# Reading a Protein Interface: Helices Against a CdiA-CT Toxin Domain

The target is the bacterial CdiA-CT RNAse A domain-containing protein from unclassified Quinella, or possibly one domain of it. CdiA proteins carry toxic C-terminal domains that bacteria deliver into their neighbours. The binder is a 91-residue minibinder.

Target sequence: MGAGKGKNFGDKISKFADNLSSLIDDYVLNEVGFFGEKANDTVRHIFGKNPLETMKDFVEKATKGAEIKALANGKGYIAKFSDGFQIIYREKSSSDGSPALEIWTNIRTRNASSTVEIEISGQRLKIRYQKIHFVPEE

Starting binder sequence: MSAKEILKMAKIQFEAIKKSDKTDAEKFDDLFNLFNDLYSYYLENEDKMSEKLIKEFKKFFKEILKEMEKISKNDPELKKEAKFLFKLFNQ

A model of the two together, with the target as the first chain:
Amino acid sequence: MGAGKGKNFGDKISKFADNLSSLIDDYVLNEVGFFGEKANDTVRHIFGKNPLETMKDFVEKATKGAEIKALANGKGYIAKFSDGFQIIYREKSSSDGSPALEIWTNIRTRNASSTVEIEISGQRLKIRYQKIHFVPEE
Amino acid sequence: MSAKEILKMAKIQFEAIKKSDKTDAEKFDDLFNLFNDLYSYYLENEDKMSEKLIKEFKKFFKEILKEMEKISKNDPELKKEAKFLFKLFNQ
């Protein structure tokens, strides 16, 4: 049981769900679980005056308490969470050089989908598997 | 375990999932979990792989996603999800 509470597990690696309230204070999450605005069928844009600083702010909030490892060949970082979520982020995407982030919803549901429902303070929110590029305003 | 051995074990697991006595939705979940675990491994270890092995991993990722689409063909919501994931990973 929890006899070794605080010594054995859990407290070192956060759940992504616990970080989501901070994110949605500053970044709009729509009803179907995407951040930002649609750029194409698979990519979302979050606009900022300084895209790199915007990505860093998003990452700081999103990955608090995650286990973070560097990826091979300077391809960025992967943040892993105790609830199975993963965030991959990099300062320069290979496609257009913009700062970029992916949210991976590693779910264990009977009706698998890229959408996960998360309850925060009595609200049910959706979050989807998505790619976000941080781009200049205007 | 080497990246080549990891891929071999993943292919064995892929075949076992396809042959399992589970519903299409349950197989979809198992395939998606296999995909995610293997892709995380791939991203962390890509720099240690030959170009040939990288191509084999990429081909296998596409095979997993195509199988997910195949088993979902009579379930419109699963099919939508499979097509989205395939497009997402192939850009």
């Amino acid at each position: 049981m929890g006899a070794g509470k605080g010594k054995n597990f859990g407290d070192k690696i956060s759940k992504f769900a616990d970080n989501l309230s901070s994110l949605i204070d500053d970044y709009v999450l729509n009803e179907v679980g995407f951040f930002g605005e649609k750029a194409n069928d698979t990519v979302r844009h979050i606009f900022g005056k300084n895209p790199l600083e915007t990505m860093k702010d998003f990452v700081e909030k999103a990955t608090k308490g995650a286990e973070i490892k560097a990826l091979a060949n300077g391809k960025g970082y992967i943040a892993k969470f105790s609830d199975g979520f993963q965030i991959i982020y990099r300062e320069k995407s290979s496609s257009d050089g913009s700062p970029a982030l992916e949210i991976w919803t590693n779910i264990r549901t009977r009706n698998a989908s890229s959408t996960v429902e998360i309850e925060i303070s009595g609200q049910r929110l959706k979050i989807r598997y998505q790619k976000i590029h941080f781009v200049p305003e205007e | 375990m080497s990246a080549k051995e990891i891929l071999k074990m993943a292919k064995i697991q892929f075949e076992a999932i396809k042959k399992s006595d589970k519903t299409d939705a349950e197989k979809f979940d198992d395939l998606f979990n296999l995909f995610n675990d293997l892709y995380s491994y791939y991203l962390e270890n890509e720099d240690k792989m030959s170009e040939k092995l990288i191509k084999e991993f990429k081909k296998f990722f596409k095979e997993i996603l195509k199988e997910m689409e195949k088993i979902s063909k009579n379930d419109p919501e699963l099919k939508k999800e499979a097509k989205f994931l395939f497009k997402l990973f192939n850009q």

The site combines strands and loops of the target. Its strands offer Lys69, Ile78, Lys80, Gln86, Ile88 and Trp104. Its loops add Asp41, Thr42, Ala72, Lys75, the stretch from Thr105 to Ser114, Arg128 and Tyr129. It is therefore a mixed surface, with greasy and aromatic patches ringed by charges, mostly positive.

The binder meets it with helices 2 and 4. On helix 2, the binder's Phe32 packs on the target's Tyr129, Tyr39 on Trp104, and Leu43 on Leu71 and Ile88, while Glu44 and Glu46 pair with Lys80 and Lys75. On helix 4, Glu81 pairs with Arg128, Lys87 pairs with Asp41, and Leu88 packs on Thr42, Tyr129 and Lys131.

All structures and effects described here are model predictions: plausible, but not tested by experiment.

Each mutant is compared with the reference, the best design so far. A mutant predicted to bind better becomes the new reference; otherwise the reference stays.

## Trial 1: L78F

Q: In the starting design, Leu78 on helix 4 only grazes the target's Ala112. Does L78F strengthen or weaken the complex with the target?

A: Neither, by prediction; the two rank about the same, and the reference keeps Leu78. The larger Phe78 packs on the target's Asn111 instead. A plausible reading is that a greasy ring gains little from a polar neighbour.

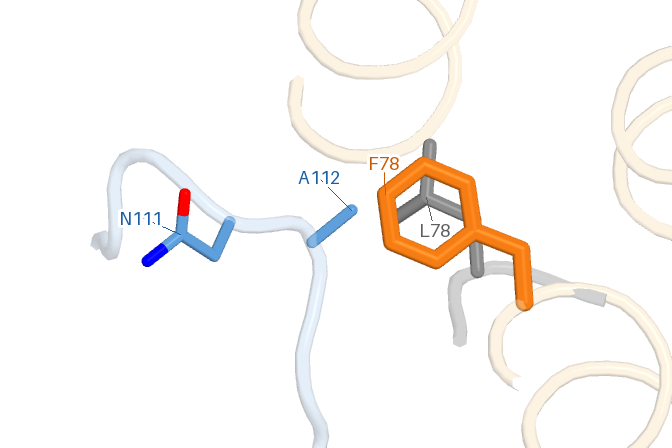
Close-up of L78F, old side chain gray and new one orange, with the target's Asn111 and Ala112 in blue. Only one of the repeated predictions is pictured each time, with dashes for its possible hydrogen bonds; the text follows the consensus of the predictions, so the two can differ.

## Trial 2: L85I

Q: Leu85, also on helix 4, packs on the target's Tyr129. Would the binder bind better or worse after L85I?

A: Better, the model predicts, so Ile85 joins the reference. The contacts don't explain why: Ile85 makes only a faint touch on Ser114, and the packing on Tyr129 is no longer seen. The two side chains are equally greasy and differ only in shape.

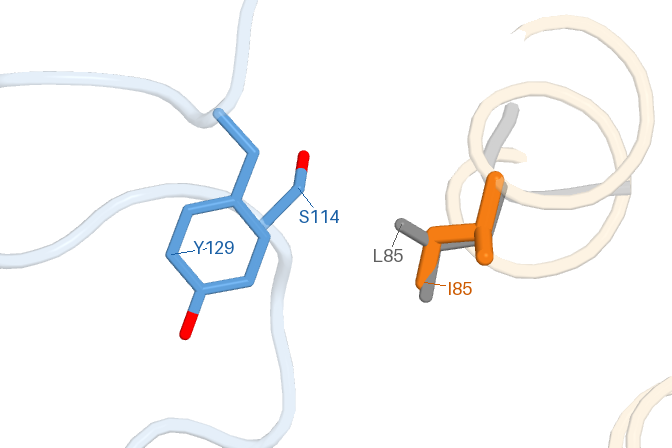
Close-up of L85I beside the target's Ser114 and Tyr129.

## Trial 3: D29A + F32Y + D37N + E44I

Q: Four changes fall on helix 2. Asp29 packs on the target's Ala112 and hydrogen-bonds to its backbone, Phe32 packs on Tyr129, Asp37 hydrogen-bonds to Asn106, and Glu44 forms a salt bridge with Lys80. When comparing with the reference, has the D29A + F32Y + D37N + E44I mutant improved binding to the target?

A: Yes, binding is predicted to improve, and all four changes are carried forward. Ala29 now packs on Ile107, and Tyr32 packs there too while hydrogen-bonding to the backbone of Thr105. Asn37 barely meets Gln86. Ile44 gives up the salt bridge and packs on Lys69 and Ile78. Nearby, the binder's Asn33 now hydrogen-bonds to Asn106 and to the backbone of Ile107, though Glu46 loses its salt bridge with Lys75. Greasy contact with Ile78 and Ile107 probably helps, but the four changes can't be credited separately.

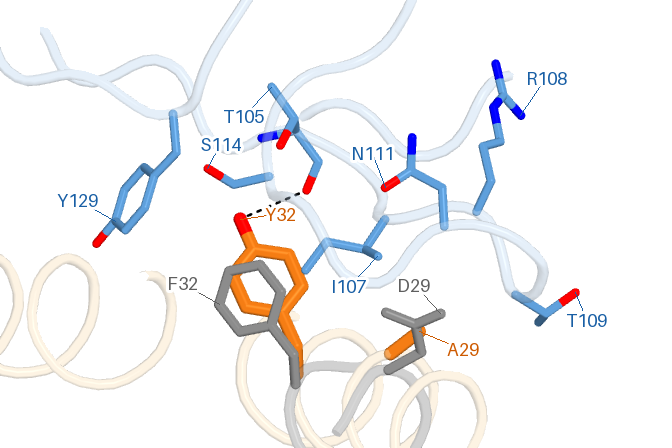
Close-up of F32Y and D29A, with target residues including Thr105, Ile107, Thr109 and Tyr129.

## Trial 4: F84E

Q: Phe84 on helix 4 packs on the target's Phe34, Arg128 and Tyr129. Characterise the effect of F84E on binding to the target.

A: Unfavourable: binding is predicted to suffer, and the reference keeps Phe84. Glu84 barely reaches Arg128, despite the opposite charges, and the contacts with Phe34 and Tyr129 disappear. The likely cause is the loss of a large aromatic side chain from an aromatic pocket.

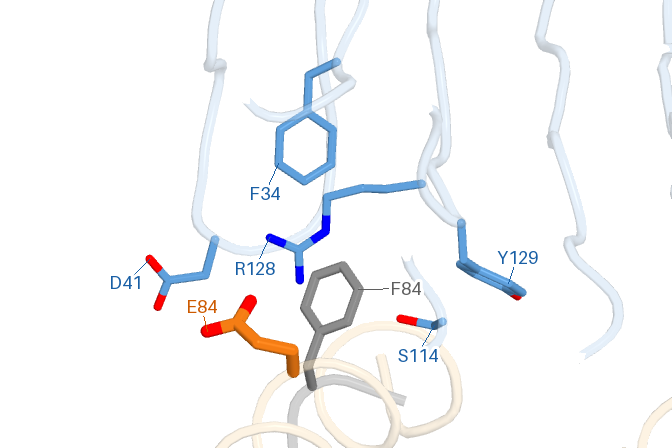
Close-up of F84E among the target's Phe34, Asp41, Ser114, Arg128 and Tyr129.

## Trial 5: A29R + S40P + F84H + I85V

Q: In the reference, Ala29 packs on the target's Ile107, Ser40 hydrogen-bonds to Gln86, Phe84 packs on Phe34, Arg128 and Tyr129, and Ile85 has no steady target contact. In terms of binding, is the A29R + S40P + F84H + I85V mutant an improvement or a regression over the reference?

A: Neither; it is predicted to perform on a par, and the reference stays. Arg29 packs on Ile107 and Ala112, and Pro40 on Ile78, Gln86 and Trp104. His84 hydrogen-bonds to the backbone of Tyr129, while Val85 still has no steady contact. Asn33 loses its bond to Asn106. Gains and losses may cancel, but four changes at once hide each one's share.

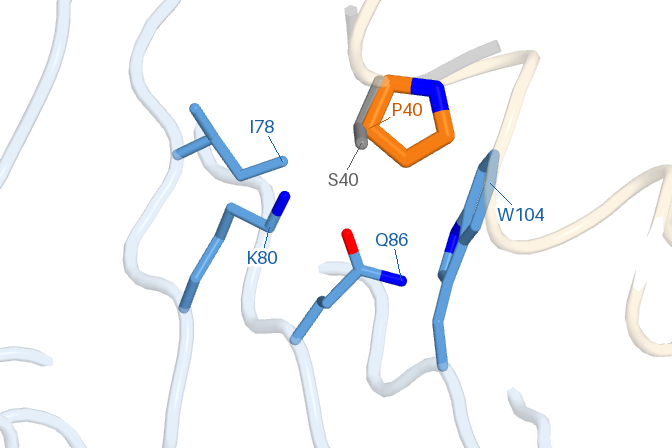
Close-up of S40P near the target's Ile78, Lys80, Gln86 and Trp104.

## Trial 6: N36K + N37L + Y41F + F84H

Q: Asn36 packs on the target's Trp104, Asn37 barely meets Gln86, Tyr41 has no steady target contact, and Phe84 packs on Phe34, Arg128 and Tyr129. Classify the N36K + N37L + Y41F + F84H mutant as affinity-enhancing, affinity-reducing, or neutral toward the target.

A: Neutral, as predicted; the reference is unchanged. Lys36 packs on Gln86 and Trp104 and hydrogen-bonds to the backbones of Gly84 and Thr105. His84 keeps Phe34 and Arg128 and bonds to Arg128 and the backbone of Tyr129. Leu37 and Phe41 add nothing new, and Asn33 again loses Asn106. Histidine is still aromatic, which may be why this position tolerates it within a group of changes.

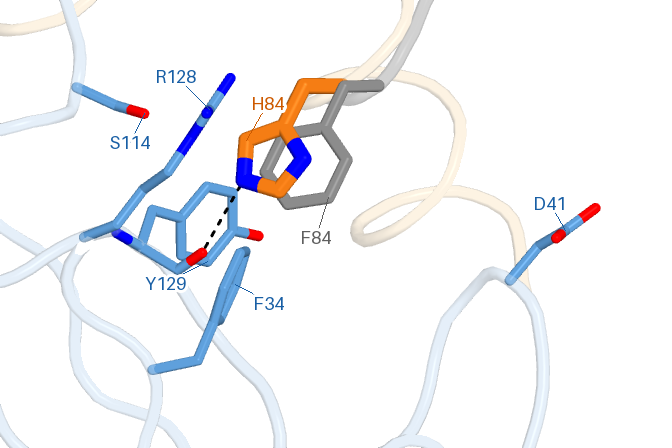
Close-up of F84H with the target's Phe34, Asp41, Ser114, Arg128 and Tyr129.

## Trial 7: N36K

Q: Now the change at position 36 comes alone. Asn36, on helix 2, packs on the target's Trp104. Does N36K strengthen or weaken the complex with the target?

A: It does neither in the model, so Asn36 stays in the reference. Lys36 packs on Gln86 and Trp104 and hydrogen-bonds to Asn106 and to the backbones of Gly84 and Thr105. The binder's Tyr32 and Phe35 also come to pack on Trp104, but Asn33 loses its bond to Asn106. The longer side chain reaches more of the target, and that lost bond may offset the gain.

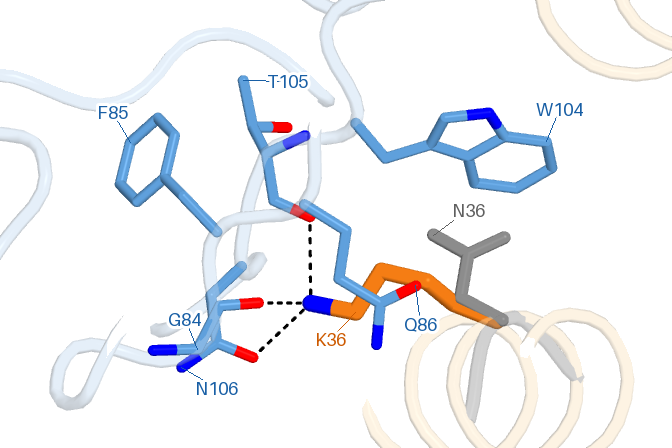
Close-up of N36K with the target's Gly84, Gln86, Trp104, Thr105 and Asn106 among the residues drawn.

## Trial 8: Y41F

Q: Tyr41 sits on helix 2 without steady contact with the target. Would the binder bind better or worse after Y41F?

A: Neither; binding should be similar, and the reference keeps Tyr41. Phe41 has no steady target contact either. Removing one hydroxyl group away from the interface would be expected to matter little.

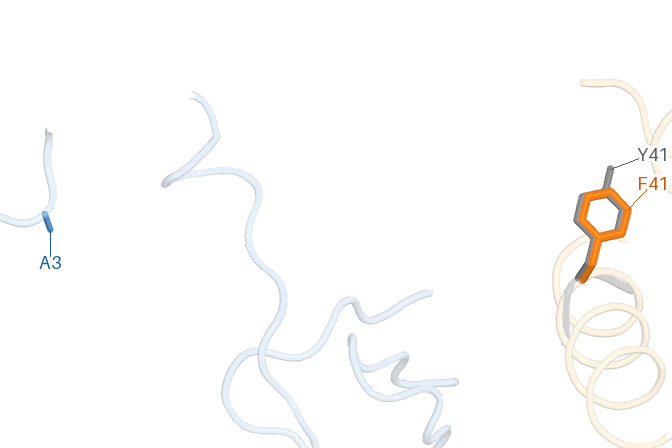
Close-up of Y41F, with the target's Ala3 the only target residue drawn.

## Trial 9: E81N

Q: Glu81 on helix 4 forms a salt bridge with the target's Arg128, packs on Ser113 and Ser114, and hydrogen-bonds to Ser114's side chain and backbone. When comparing with the reference, has the E81N mutant improved binding to the target?

A: No, binding is predicted to decline, and Glu81 stays. Asn81 still bonds to Ser114 and gains a bond to the backbone of Ala112, but the salt bridge is gone. Elsewhere, Glu46 regains its pairing with Lys75. The probable reason is that asparagine, shorter and uncharged, gives up the attraction to Arg128 and offers too little in exchange.

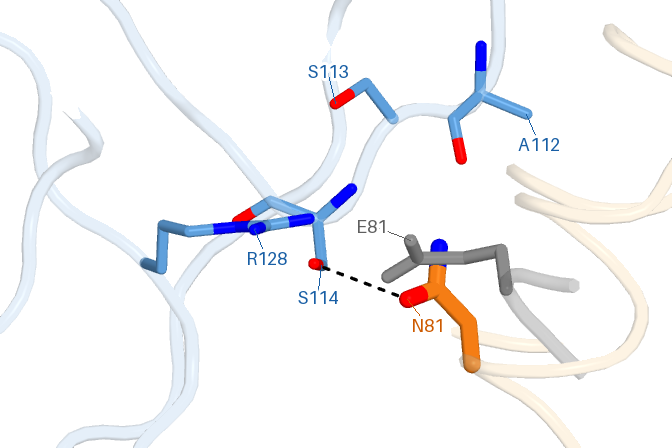
Close-up of E81N beside the target's Ala112, Ser113, Ser114 and Arg128.

## Trial 10: E81A

Q: The same Glu81, with its salt bridge to the target's Arg128 and its contacts with Ser113 and Ser114, is now cut back further. Characterise the effect of E81A on binding to the target.

A: Unfavourable: the model expects binding to suffer, and the reference stays. Ala81 packs only on Ser113. Ala29 also loses Ile107, and Asn33 loses both of its hydrogen bonds. Alanine has neither the charge nor the size to replace what glutamate supplied, which probably accounts for part of the decline.

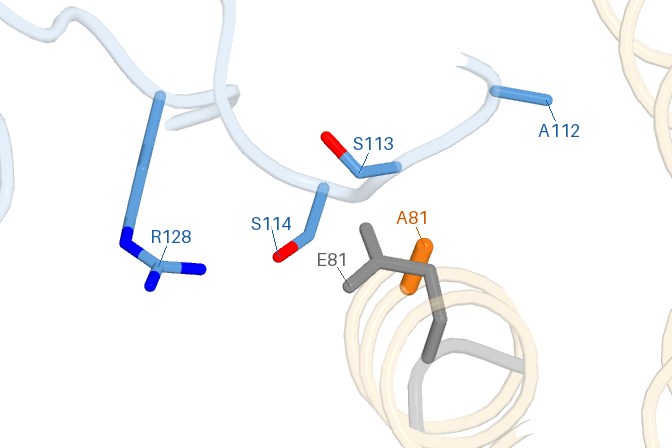
Close-up of E81A beside the target's Ala112, Ser113, Ser114 and Arg128.

## Trial 11: N45F

Q: Asn45 on helix 2 only skims the target's Ala72. In terms of binding, is the N45F mutant an improvement or a regression over the reference?

A: Neither; it is predicted to perform on a par, and Asn45 stays. Phe45 finds no steady contact with the target, although the binder's Tyr32 now packs on Tyr129. A large aromatic side chain seems to bring little where it has no partner.

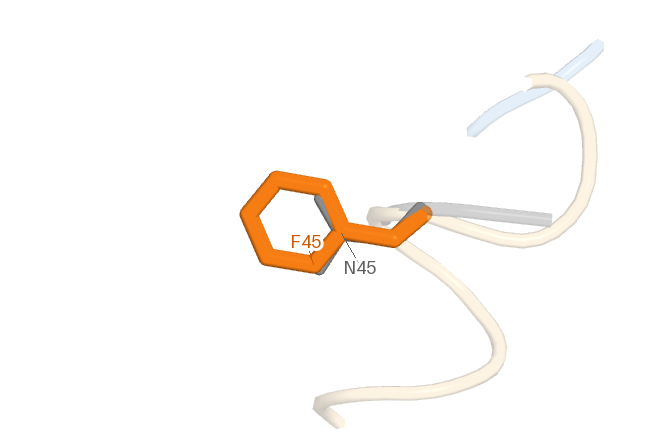
Close-up of N45F, where no target residue is close enough to be drawn.

## Trial 12: M9Q + L78V + L88D

Q: Met9, on helix 1, has no steady target contact. On helix 4, Leu78 packs on the target's Ala112, and Leu88 packs on Thr42, Tyr129 and Lys131, with its own backbone hydrogen-bonded to Lys131. Classify the M9Q + L78V + L88D mutant as affinity-enhancing, affinity-reducing, or neutral toward the target.

A: Affinity-reducing, and by a large predicted margin; the reference stays. Gln9 remains without contact and Val78 still packs on Ala112. Asp88 bonds to Tyr129 and packs on Lys131, but loses Thr42 and the backbone bond. Asn33 loses both of its bonds as well. Swapping a greasy side chain for a charged one at position 88 is a likely contributor, though the three changes are not separated.

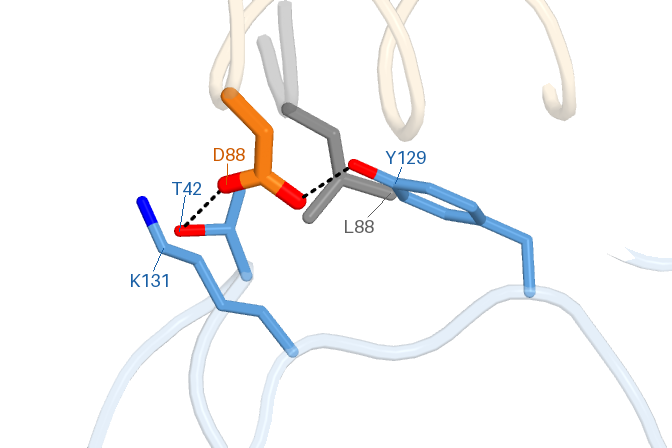
Close-up of L88D with the target's Thr42, Tyr129 and Lys131.

## Trial 13: N33D + N45S + K87E + Q91H

Q: Asn33 hydrogen-bonds to the target's Asn106 and to the backbone of Ile107. Asn45 skims Ala72, Lys87 packs on Thr42 and pairs with Asp41, and Gln91, in the final loop, just meets Lys131. Does N33D + N45S + K87E + Q91H strengthen or weaken the complex with the target?

A: It weakens it, according to the prediction, and none of the four is kept. Asp33 barely touches Ile107, Ser45 is as marginal as before, and His91 has no steady contact. Glu87 still packs on Thr42 but loses the salt bridge. Placing a negative charge near Asp41 probably hurts, though the group can't be untangled.

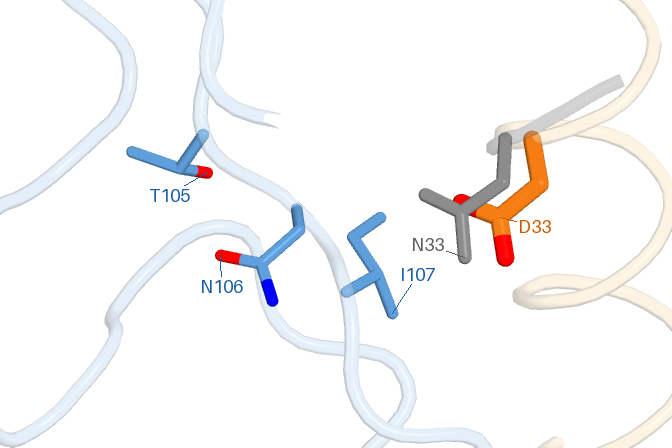
Close-up of N33D near the target's Thr105, Asn106 and Ile107.

## Trial 14: Y32Q + L43V + N45L + D47F

Q: Tyr32 packs on the target's Ile107 and hydrogen-bonds to the backbone of Thr105. Leu43 packs on Ile78 and shares a backbone-to-backbone hydrogen bond with Ala72. Asn45 skims Ala72, and Asp47 packs on it. Would the binder bind better or worse after Y32Q + L43V + N45L + D47F?

A: Worse, and far worse by prediction; the reference stays. The model can't place this mutant reliably on the target, so no new contacts can be read for any of the four residues. The cause, and each change's share in it, remains open.

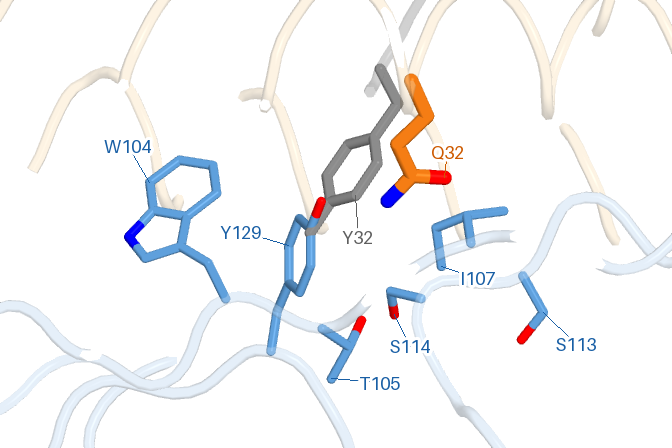
Close-up of Y32Q, with target residues including Trp104, Thr105, Ile107 and Tyr129.

## Trial 15: N33M

Q: Asn33 on helix 2 hydrogen-bonds to the target's Asn106 and to the backbone of Ile107. When comparing with the reference, has the N33M mutant improved binding to the target?

A: No, predicted binding is on a par, and Asn33 stays. Met33 packs on Asn106 without either hydrogen bond. Around it, Glu26 forms a salt bridge with Arg110, and Tyr32 packs on Thr105 and Tyr129. These new contacts may make up for the lost bonds.

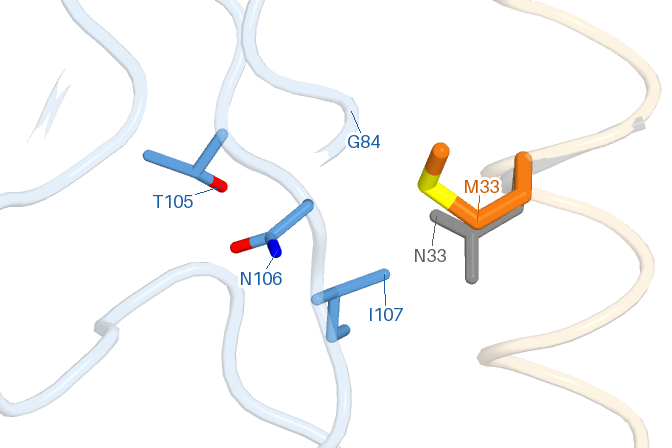
Close-up of N33M with the target's Gly84, Thr105, Asn106 and Ile107.

## Trial 16: I12R + A25R + E81L

Q: Ile12, on helix 1, has no steady target contact, and Ala25, on helix 2, barely meets the target's Ala112. Glu81 holds its salt bridge with Arg128 and its contacts with Ser113 and Ser114. Characterise the effect of I12R + A25R + E81L on binding to the target.

A: Favourable: binding is predicted to improve, and all three changes enter the reference. Arg12 still has no steady contact, while Arg25 packs on Ala112. Leu81 gives up the salt bridge and packs on Ser114 and Tyr129. Tyr32 also packs on Thr105 and Tyr129, and Glu46 pairs with Lys75, while Asn33 loses Asn106. Unlike asparagine or alanine, leucine is both greasy and long, so packing on Tyr129 may repay the lost charge pair. The other two changes may matter as well.

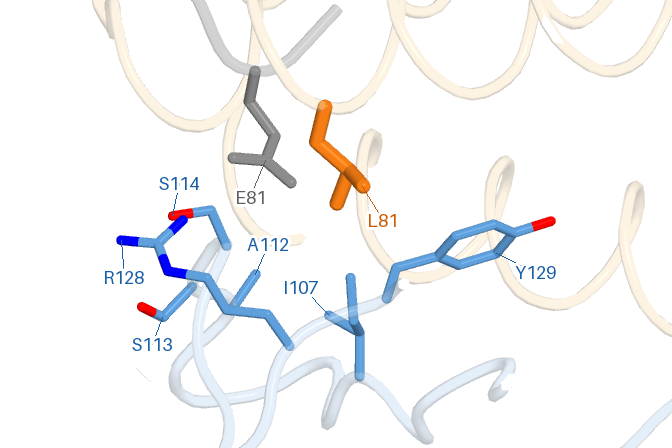
Close-up of E81L with target residues including Ala112, Ser114, Arg128 and Tyr129.

## Trial 17: N36K

Q: The lone change from trial 7 returns, now on a reference that carries Arg12, Arg25 and Leu81. Asn36 again packs on the target's Trp104. In terms of binding, is the N36K mutant an improvement or a regression over the reference?

A: An improvement, the model predicts, so Lys36 is carried forward. It packs on Gln86 and Trp104 and hydrogen-bonds to the backbones of Gly84 and Thr105. Tyr32 and Phe35 join on Trp104, and Asn37 bonds to Gln86, while Tyr32 loses Tyr129 and Leu43 loses Trp104. In trial 7 the change cost Asn33 its bond to Asn106; here that bond is already absent, which may be why the gain now shows.

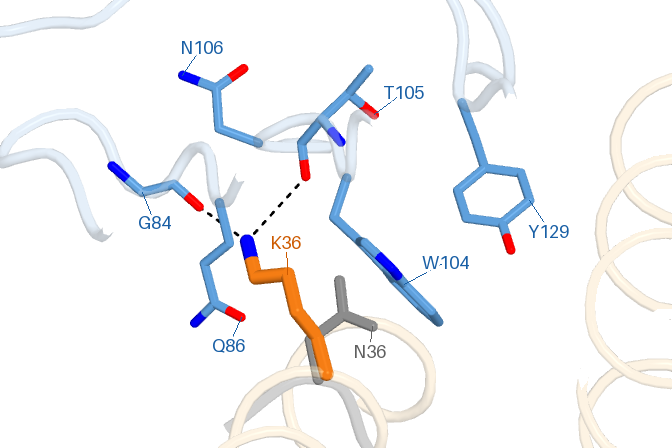
Close-up of N36K with target residues including Gly84, Gln86, Trp104 and Thr105.

## The overall best

The trial 17 mutant is the best design of the run, predicted to bind far better than the start. It carries I12R, A25R, D29A, F32Y, N36K, D37N, E44I, E81L and L85I.

Final binder sequence: MSAKEILKMAKRQFEAIKKSDKTDREKFADLYNLFKNLYSYYLINEDKMSEKLIKEFKKFFKEILKEMEKISKNDPELKKLAKFIFKLFNQ

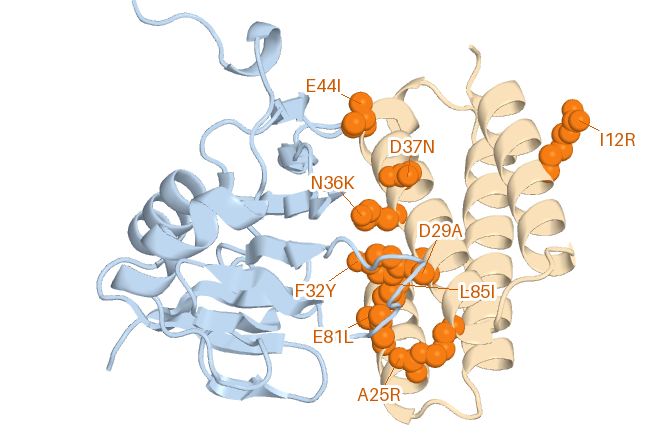
The whole final complex, target pale blue and binder pale orange, with side chains that differ from the start as orange spheres.

## What this target wants from a binder

The predictions favor two helices with different jobs. On helix 2, position 32 suits tyrosine, whose ring packs on Trp104 and Ile107 while its side chain bonds to Thr105. Position 36 suits a long, positively charged lysine that reaches Gly84 and Thr105, although its benefit depends on the rest of the design. Position 44 appears to suit a greasy side chain against Ile78, but that change was only tried in company. Position 33 is more forgiving, since methionine matches asparagine.

On helix 4, position 84 needs an aromatic side chain near Tyr129: glutamate fails there, while histidine is tolerated in groups of changes. Position 81 should either pair with Arg128 or pack on Tyr129; asparagine and alanine do neither. Isoleucine is preferred over leucine at 85, for reasons the contacts leave unclear. Position 88 probably needs to stay greasy, and position 87 positive, near Asp41.

What to avoid follows from this: acidic residues at 84 and probably at 87 and 88, and short side chains at 81. Changes at 41 and 45, which hardly meet the target, offer little when made alone.